User: The target is a DNA-binding MarR family transcriptional regulator from Thermomonosporaceae, with this sequence: MDDLPEAAVRAFEGATGLAQRMRAERPRDGTTLSMISALSHLDREGAMTAGRLAALQRAKPQTLTRTLARLEERGWIERGSTDADRRQVLIRLTERGGNRLYDDMRSRAVWLSRAMETLSPTEREVLRLAGTLMSELATWDDIGGDEP

The starting design is a 76-residue minibinder: MSKEELMKLFLKAVKAEKEAMMKELADEFDLEAARIQIEDYFKGARKGARNLGFDELLAEIRRLEAEALEAVRRRE

Predicted starting complex, target first:
């Protein structure tokens, strides 16, 4: 399509600006981006080893150790072995950790819902569809676990 | 829109995200995690610029990354 670069730049600018605005609604409670990122991976993919979590965050194990310690102090994660392999230690999200992620999302969603009241019903539906498409695009490049 | 105008919009978005990201990272205790977050974002920004044919922006995008990394390093 001849206008594909313009559409891509517009989508990039709009998504970036909206995400920035929603992040401003994040609770100010000392939770860092690295902590939220770890919780999000655990929520999305389930319990995993510290090594896998470090790989997903592209972090050195030493860096992740600090983040995990803080998350454990808050009671947001826990460590445990599986019944299948007691040598394997898995990190898993606790109910309190899940609640913290929910509060993070909720604050942004409340703001967005109020902002969307300024739109027409048709515009809201366009945005809903755009959200679905953006979610699909965000995961599409999983084949691209490519390029350094 | 012209390619020049699209490049300006792209760069504006990169600068805005840098500013927002640095504000959020001001509270990050783990400076290595902050560095990784910065490097990860700017790697993606350069890939996006290349994919769109905005190679003229690569030098400025690298300069923005260097500024962000220096700001984190000064906190050590």
């Amino acid at each position: 399509m001849d206008d594909l670069p313009e559409a891509a730049v517009r989508a990039f600018e709009g998504a970036t600006g909206l995400a920035q605005r929603m992040r401003a609604e994040r609770p100010r409670d000392g939770t860092t981006l690295s902590m939220i990122s770890a919780l999000s991976h655990l929520d999305r993919e389930g319990a995993m080893t510290a090594g896998r979590l470090a790989a997903l965050q592209r972090a050195k194990p030493q860096t992740l150790t600090r983040t995990l310690a803080r998350l454990e102090e808050r009671g947001w994660i826990e460590r445990g072995s599986t019944d299948a392999d007691r040598r394997q230690v898995l990190i898993r999200l606790t109910e309190r950790g899940g609640n913290r992620l929910y509060d993070d999302m909720r604050s942004r969603a409340v703001w967005l819902s109020r902002a969307m009241e300024t739109l027409s019903p048709t515009e809201r539906e366009v945005l809903r569809l755009a959200g679905t498409l953006m979610s699909e695009l965000a995961t599409w490049d999983d084949i691209g676990g490519d390029e350094p | 829109m012209s390619k020049e105008e699209l490049m300006k919009l792209f760069l504006k978005a990169v600068k805005a995200e840098k500013e927002a990201m640095m504000k959020e990272l001001a509270d990050e205790f783990d400076l290595e995690a902050a560095r990784i977050q910065i490097e990860d974002y700017f790697k993606g920004a350069r890939k996006g610029a290349r994919n769109l044919g905005f190679d003229e922006l690569l030098a400025e995008i690298r300069r923005l990354e260097a500024e962000a990394l220096e700001a984190v390093r000064r906190r050590e």

Where do they meet?

Model: The binder's first helix follows the target's helix from P5 to R23. The loop after it lies against target T32, S34, T63 and R70, and the second helix reaches target R58. All structures and binding outcomes here are predictions, unsupported by any experiment.

User: The first step combines E17->Q and F29->M in the binder. What happens?

Model: E17 forms a salt bridge with target R23, and F29, in the loop, rests against target T32 and R70. The pair ranks worse than the start, which remains the running best. The variant cannot be placed reliably. Losing the charge or the ring could matter, but the mutations cannot be judged separately.

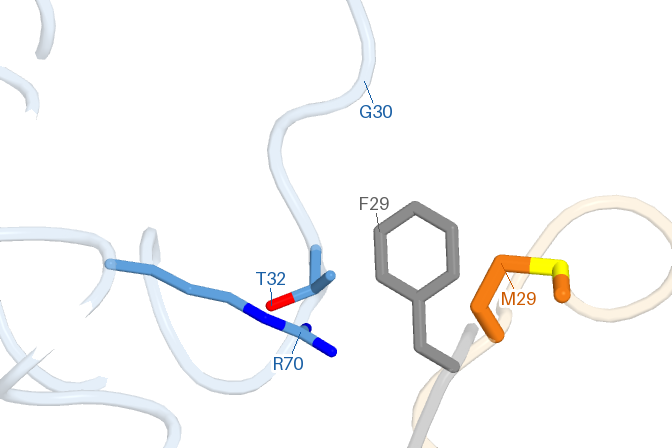
F29->M is shown near target T32 and R70, with the old side chain gray, the new one orange and target residues blue. In every panel, a dashed line is a polar contact in that particular model; the description keeps to bonds found in a majority of the models.

User: What about F10->S with D30->V?

Model: F10, in the first helix, contacts target F12, while D30, in the loop, meets target T63. Predicted affinity is far lower, and the binder's position is uncertain. A lost aromatic contact is one possible cause, though either mutation could be responsible.

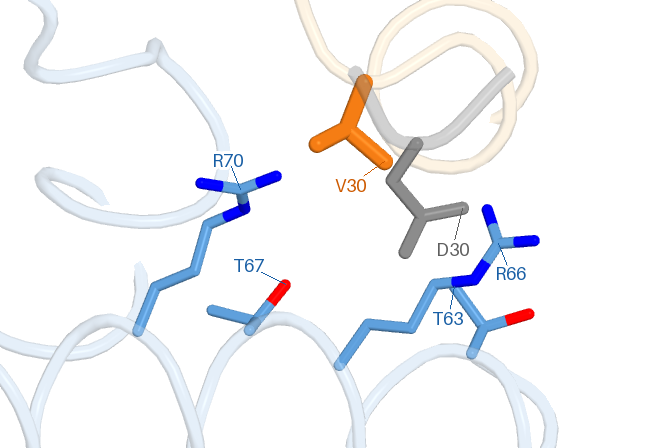
D30->V is shown near target T63, R66, T67 and R70, with the variant overlaid on the earlier pose.

User: And A33->F?

Model: A33, early in the second helix, only grazes target S34 and T63. The mutation is computed to be strongly favorable and joins the running best. The ring lies against target L33, S34 and S37, and binder E28 gains a hydrogen bond to the backbone of target L33. Phenylalanine probably fills space that a methyl group leaves empty.

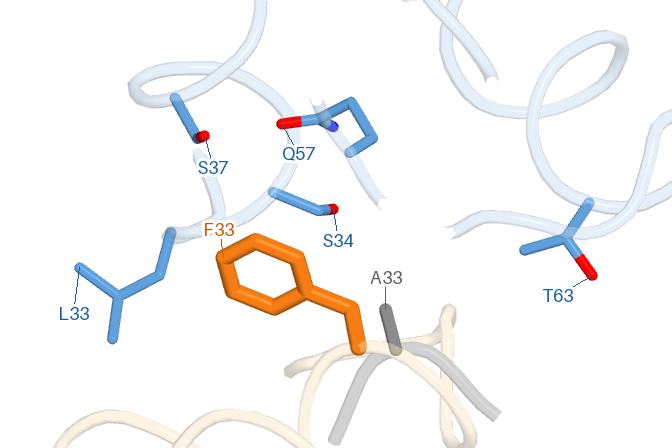
A33->F is shown among target L33, S34, S37, Q57 and T63.

User: How does F10->L fare?

Model: This replaces the ring touching target F12, and it is predicted to be neutral, so F10 stays. Leucine still reaches target F12. Binder M1 and L6 lose some contacts, while binder E17 gains a hydrogen bond to target Q20. A sizeable hydrophobic side chain seems sufficient here, aromatic or not.

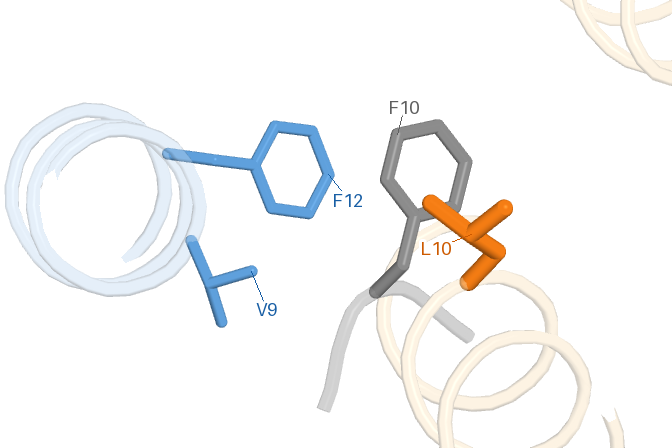
F10->L is shown beside target V9 and F12.

User: What does E17->P do?

Model: E17 pairs with target R23 from within the first helix. The variant ranks worse. Proline touches target T16 but makes no salt bridge, and binder L6 and L25 lose their contacts with target V9 and L33, respectively. The missing charge may contribute, as may proline's tendency to distort a helix.

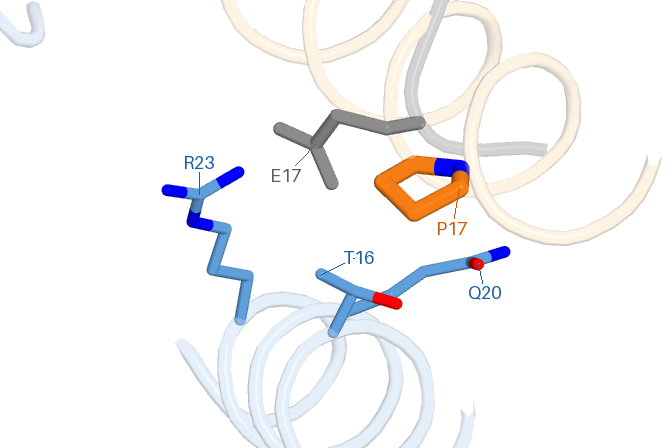
E17->P is shown with target T16, Q20 and R23.

User: And F29->K?

Model: In the running best, F29 nestles among target T32, M35, R66, T67 and R70. The mutation is predicted to be strongly deleterious. Lysine keeps only the contact with target R70, bringing positive charges together. It probably adds repulsion to the loss of the ring's packing.

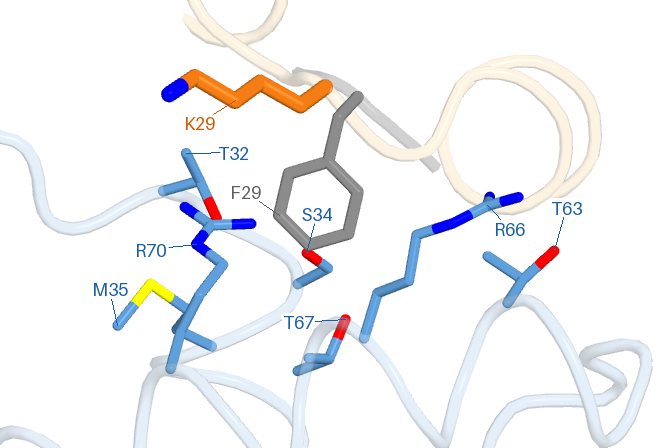
F29->K is shown among target T32, M35, R66, T67 and R70.

User: What happens with K47->R?

Model: K47, in the second helix, makes a salt bridge with target D142. Predicted affinity is about the same, and lysine is kept. Arginine only brushes target D142 and D146, which suggests that this bridge to the target's tail contributes little.

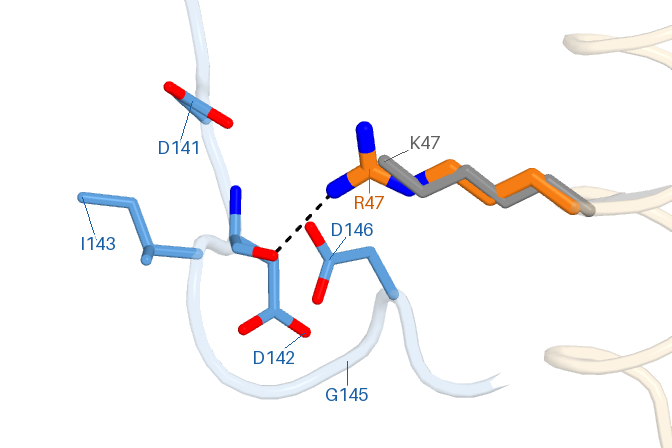
K47->R is shown near target D141, D142 and D146.

User: How about F33->S?

Model: F33 covers target L33, S34 and S37. The variant ranks far worse. Serine hardly reaches target S34 and T63, and binder F29 loses target M35, although binder E32 gains a hydrogen bond to target T63. Like alanine, serine appears too small for this space.

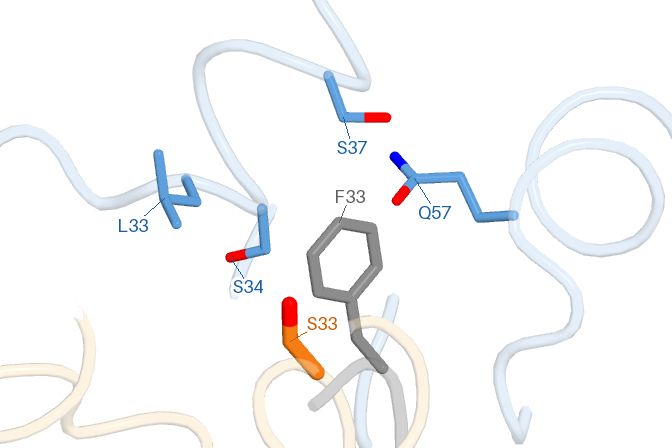
F33->S is shown with target L33, S34, S37 and Q57.

User: And A20->S?

Model: A20, in the first helix, sits against target Q20. The mutation is predicted to be neutral and is not carried forward. Serine keeps that contact and hydrogen-bonds to target R23, while binder L25 loses target L33. These changes may offset each other, or the new bond may be worth little more than one to water.

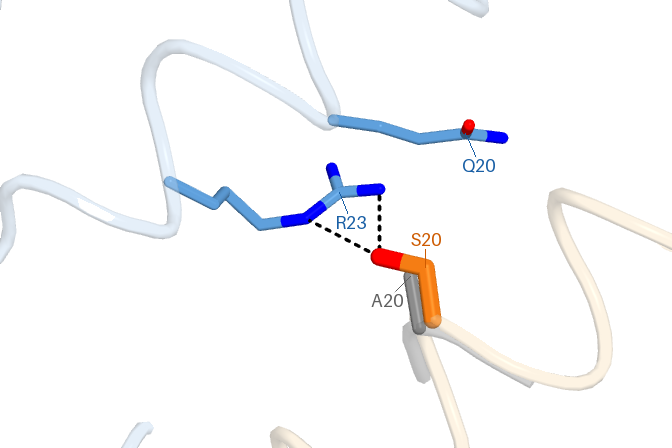
A20->S is shown beside target Q20 and R23.

User: What comes of E28->L?

Model: From the loop, E28 hydrogen-bonds to target T32 and S34 and to the backbone of target L33 and S34. The mutation is computed to be highly unfavorable, and no dependable arrangement of the complex emerges. Leucine's side chain cannot accept hydrogen bonds, so the loop probably loses an anchor.

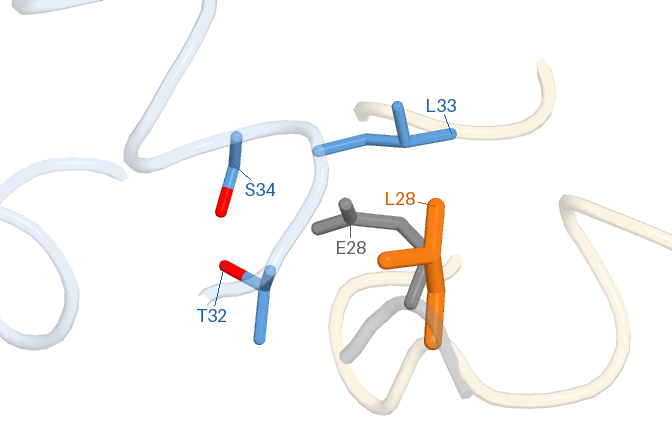
E28->L is shown with target T32, L33 and S34.

User: What about E24->Y?

Model: E24, late in the first helix, forms salt bridges with target R23 and R26. Predicted affinity is lower. Tyrosine leans on target R23 and L33, but the bridges disappear and binder L25 loses target L33. Bulk seems a poor substitute for negative charge beside these arginines.

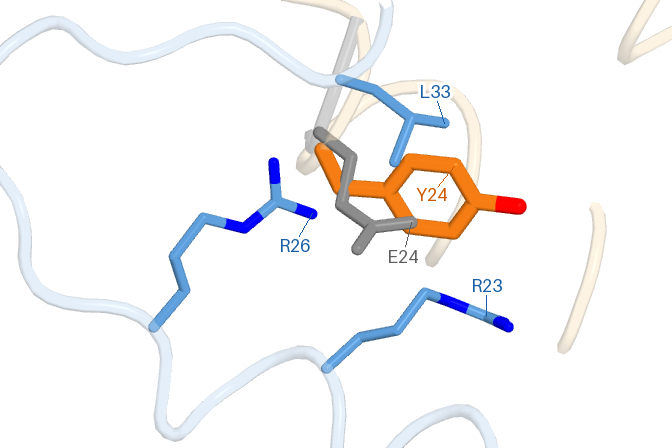
E24->Y is shown near target R23, R26 and L33.

User: How does F29->A compare?

Model: F29 occupies the patch formed by target T32, M35, R66, T67 and R70. The variant ranks worse. Alanine makes only glancing contact with target R66 and R70. The setback is smaller than with lysine, plausibly because alanine gives up packing without adding a repelling charge.

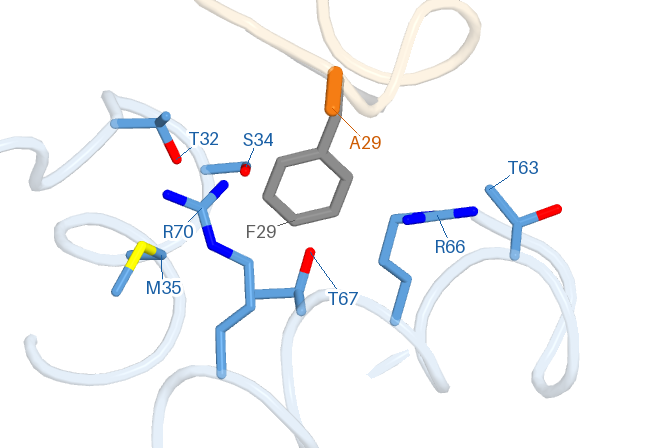
F29->A is shown among target T32, M35, R66, T67 and R70.

User: And E28->Q?

Model: E28 engages both side chains and backbone along target T32 to S34. Predicted affinity is much lower. Glutamine keeps the hydrogen bonds to the target's T32 and S34 side chains but loses those to the backbone. Exposed backbone NH groups at the start of a helix suit a carboxylate, which may explain why a neutral amide of similar shape falls short.

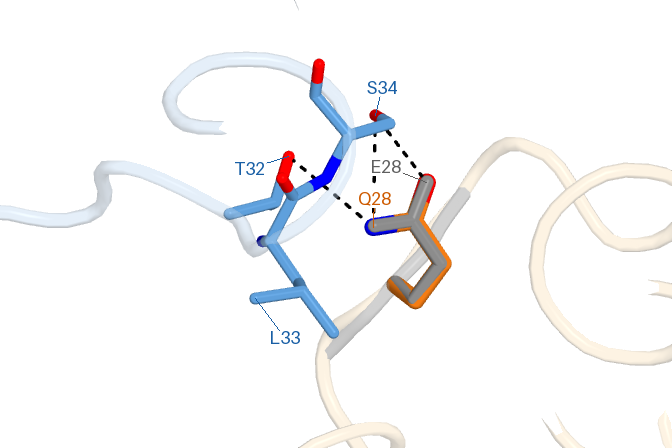
E28->Q is shown beside target T32, L33 and S34.

User: What happens when a step combines L9->R and A20->F?

Model: Both are in the first helix, where L9 touches target V9 and E13 and A20 touches target Q20. The pair is predicted to be beneficial, and both enter the running best. Binder R9 forms a salt bridge with target E13, though it approaches the like charge of target R10. Binder F20 spreads over target Q20, R23 and A24. The gain could come from the bridge, the broader packing or both.

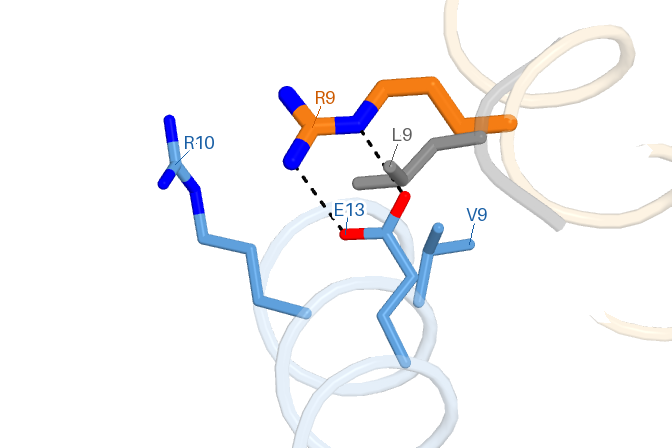
L9->R is shown with target V9, R10 and E13.

User: What does A16->S do?

Model: A16, in the first helix, has only faint contact with target Q20 in the running best. The variant ranks better and becomes the new running best. Serine hydrogen-bonds to target Q20 through both side chain and backbone. Its small hydroxyl probably supplies a polar partner without crowding the helices.

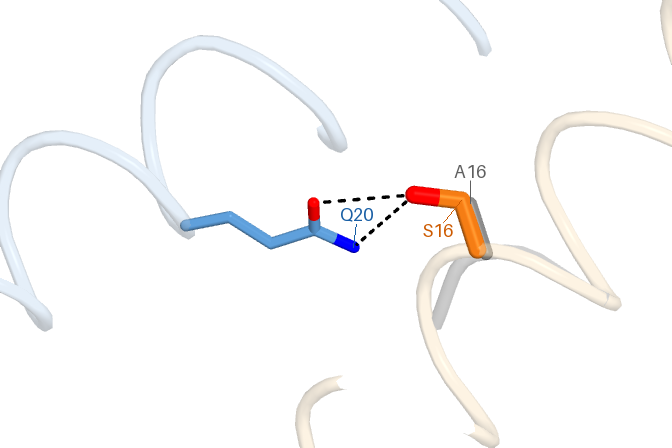
A16->S is shown beside target Q20.

User: How about E24->L with F54->S?

Model: E24 now bridges to target R23 and touches target L33, while F54, in a loop, contacts target V9. Together the mutations are computed to be strongly unfavorable. Leucine meets target R26 and L33 without a salt bridge, and serine has no lasting target contact. Lost charge pairing and lost hydrophobic contact may both count, in unknown shares.

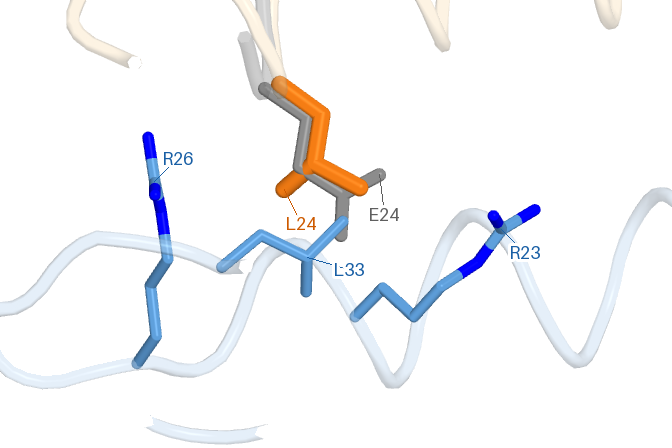
E24->L is shown near target R23, R26 and L33.

User: And F10->E?

Model: F10 rests on target F12. The mutation is predicted to be deleterious. Glutamate scarcely reaches that ring, binder A13 loses contact with it, and binder L6 loses target P5 and E6. Since leucine is tolerated, the likely problem is placing a charge in a hydrophobic patch.

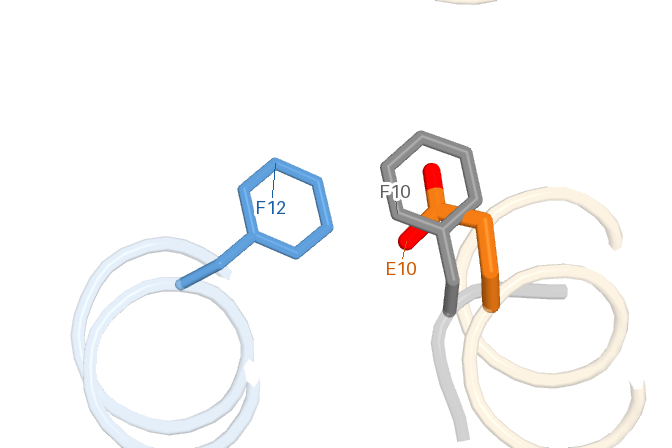
F10->E is shown beside target F12.

User: What about F33->L with D40->N?

Model: In the second helix, F33 contacts target L33, S34, S37 and Q57, and D40 forms a salt bridge with target R58. The pair ranks worse. The new leucine lies against target S34, T63 and L64, while asparagine only skims target R58. Either the altered packing or the lost bridge could explain it.

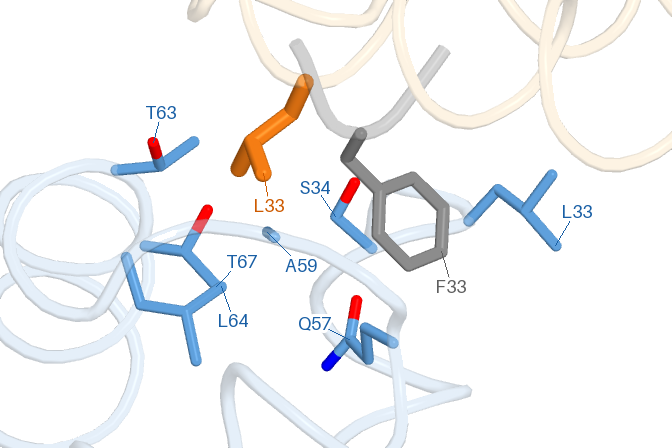
F33->L is shown among target L33, S34, Q57, T63 and L64.

User: And L25->G with K47->Y?

Model: L25, late in the first helix, touches target L33, and K47 pairs with target D142. Predicted affinity is lower. Glycine makes no consistent contact, and tyrosine meets target E147 and P148. Binder E24 also loses its bridge to target R23, and binder E28 its hydrogen bond to target T32. Glycine may loosen the end of the helix, but this step does not isolate it.

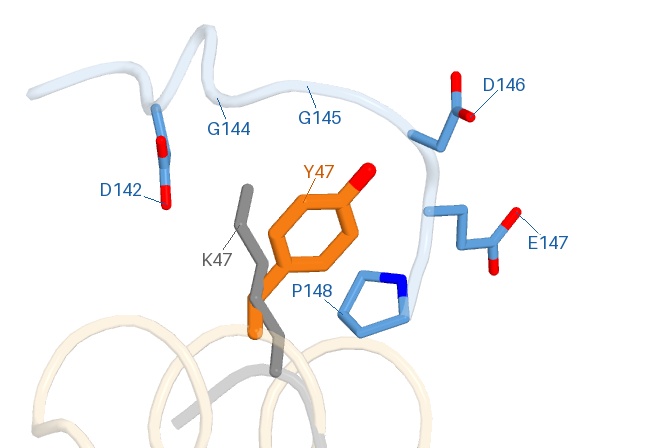
K47->Y is shown near target D142, E147 and P148.

User: Which design ranks best overall?

Model: The one carrying L9->R, A16->S, A20->F and A33->F, which ranks far better than the start and has a confidently predicted interface. Its sequence is: MSKEELMKRFLKAVKSEKEFMMKELADEFDLEFARIQIEDYFKGARKGARNLGFDELLAEIRRLEAEALEAVRRRE

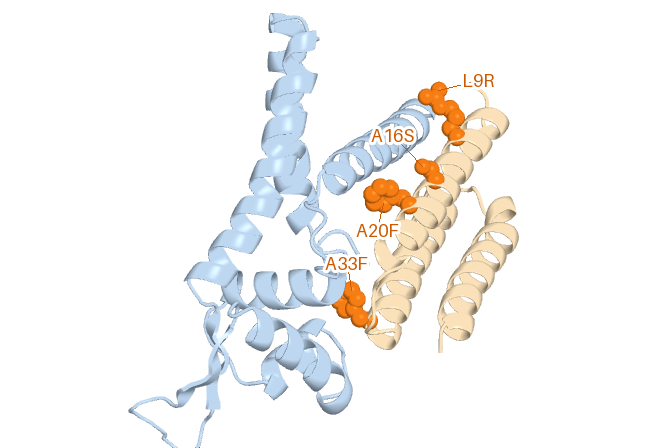
The whole complex is shown with the target pale blue, the binder pale orange and side chains that differ from the start as orange spheres.

User: What does this target want from a binder?

Model: The predictions most clearly favor a cluster around target T32 to S37: a carboxylate at binder position 28 to engage the backbone, and phenylalanines at 29 and 33 to fill the neighboring surfaces.

Along the binder's first helix, they favor a hydrophobic residue at 10 against target F12, serine at 16 for target Q20, and glutamates at 17 and 24 near target R23, though the case for 17 rests on a proline and a paired mutation. Arginine at 9 and phenylalanine at 20 are supported only together. Position 47 accepts lysine or arginine.

They disfavor small side chains at binder positions 29 and 33, positive charge at 29, negative charge at 10, proline at 17, and removing the charge at 24 or 28, even with a replacement as conservative as E28->Q.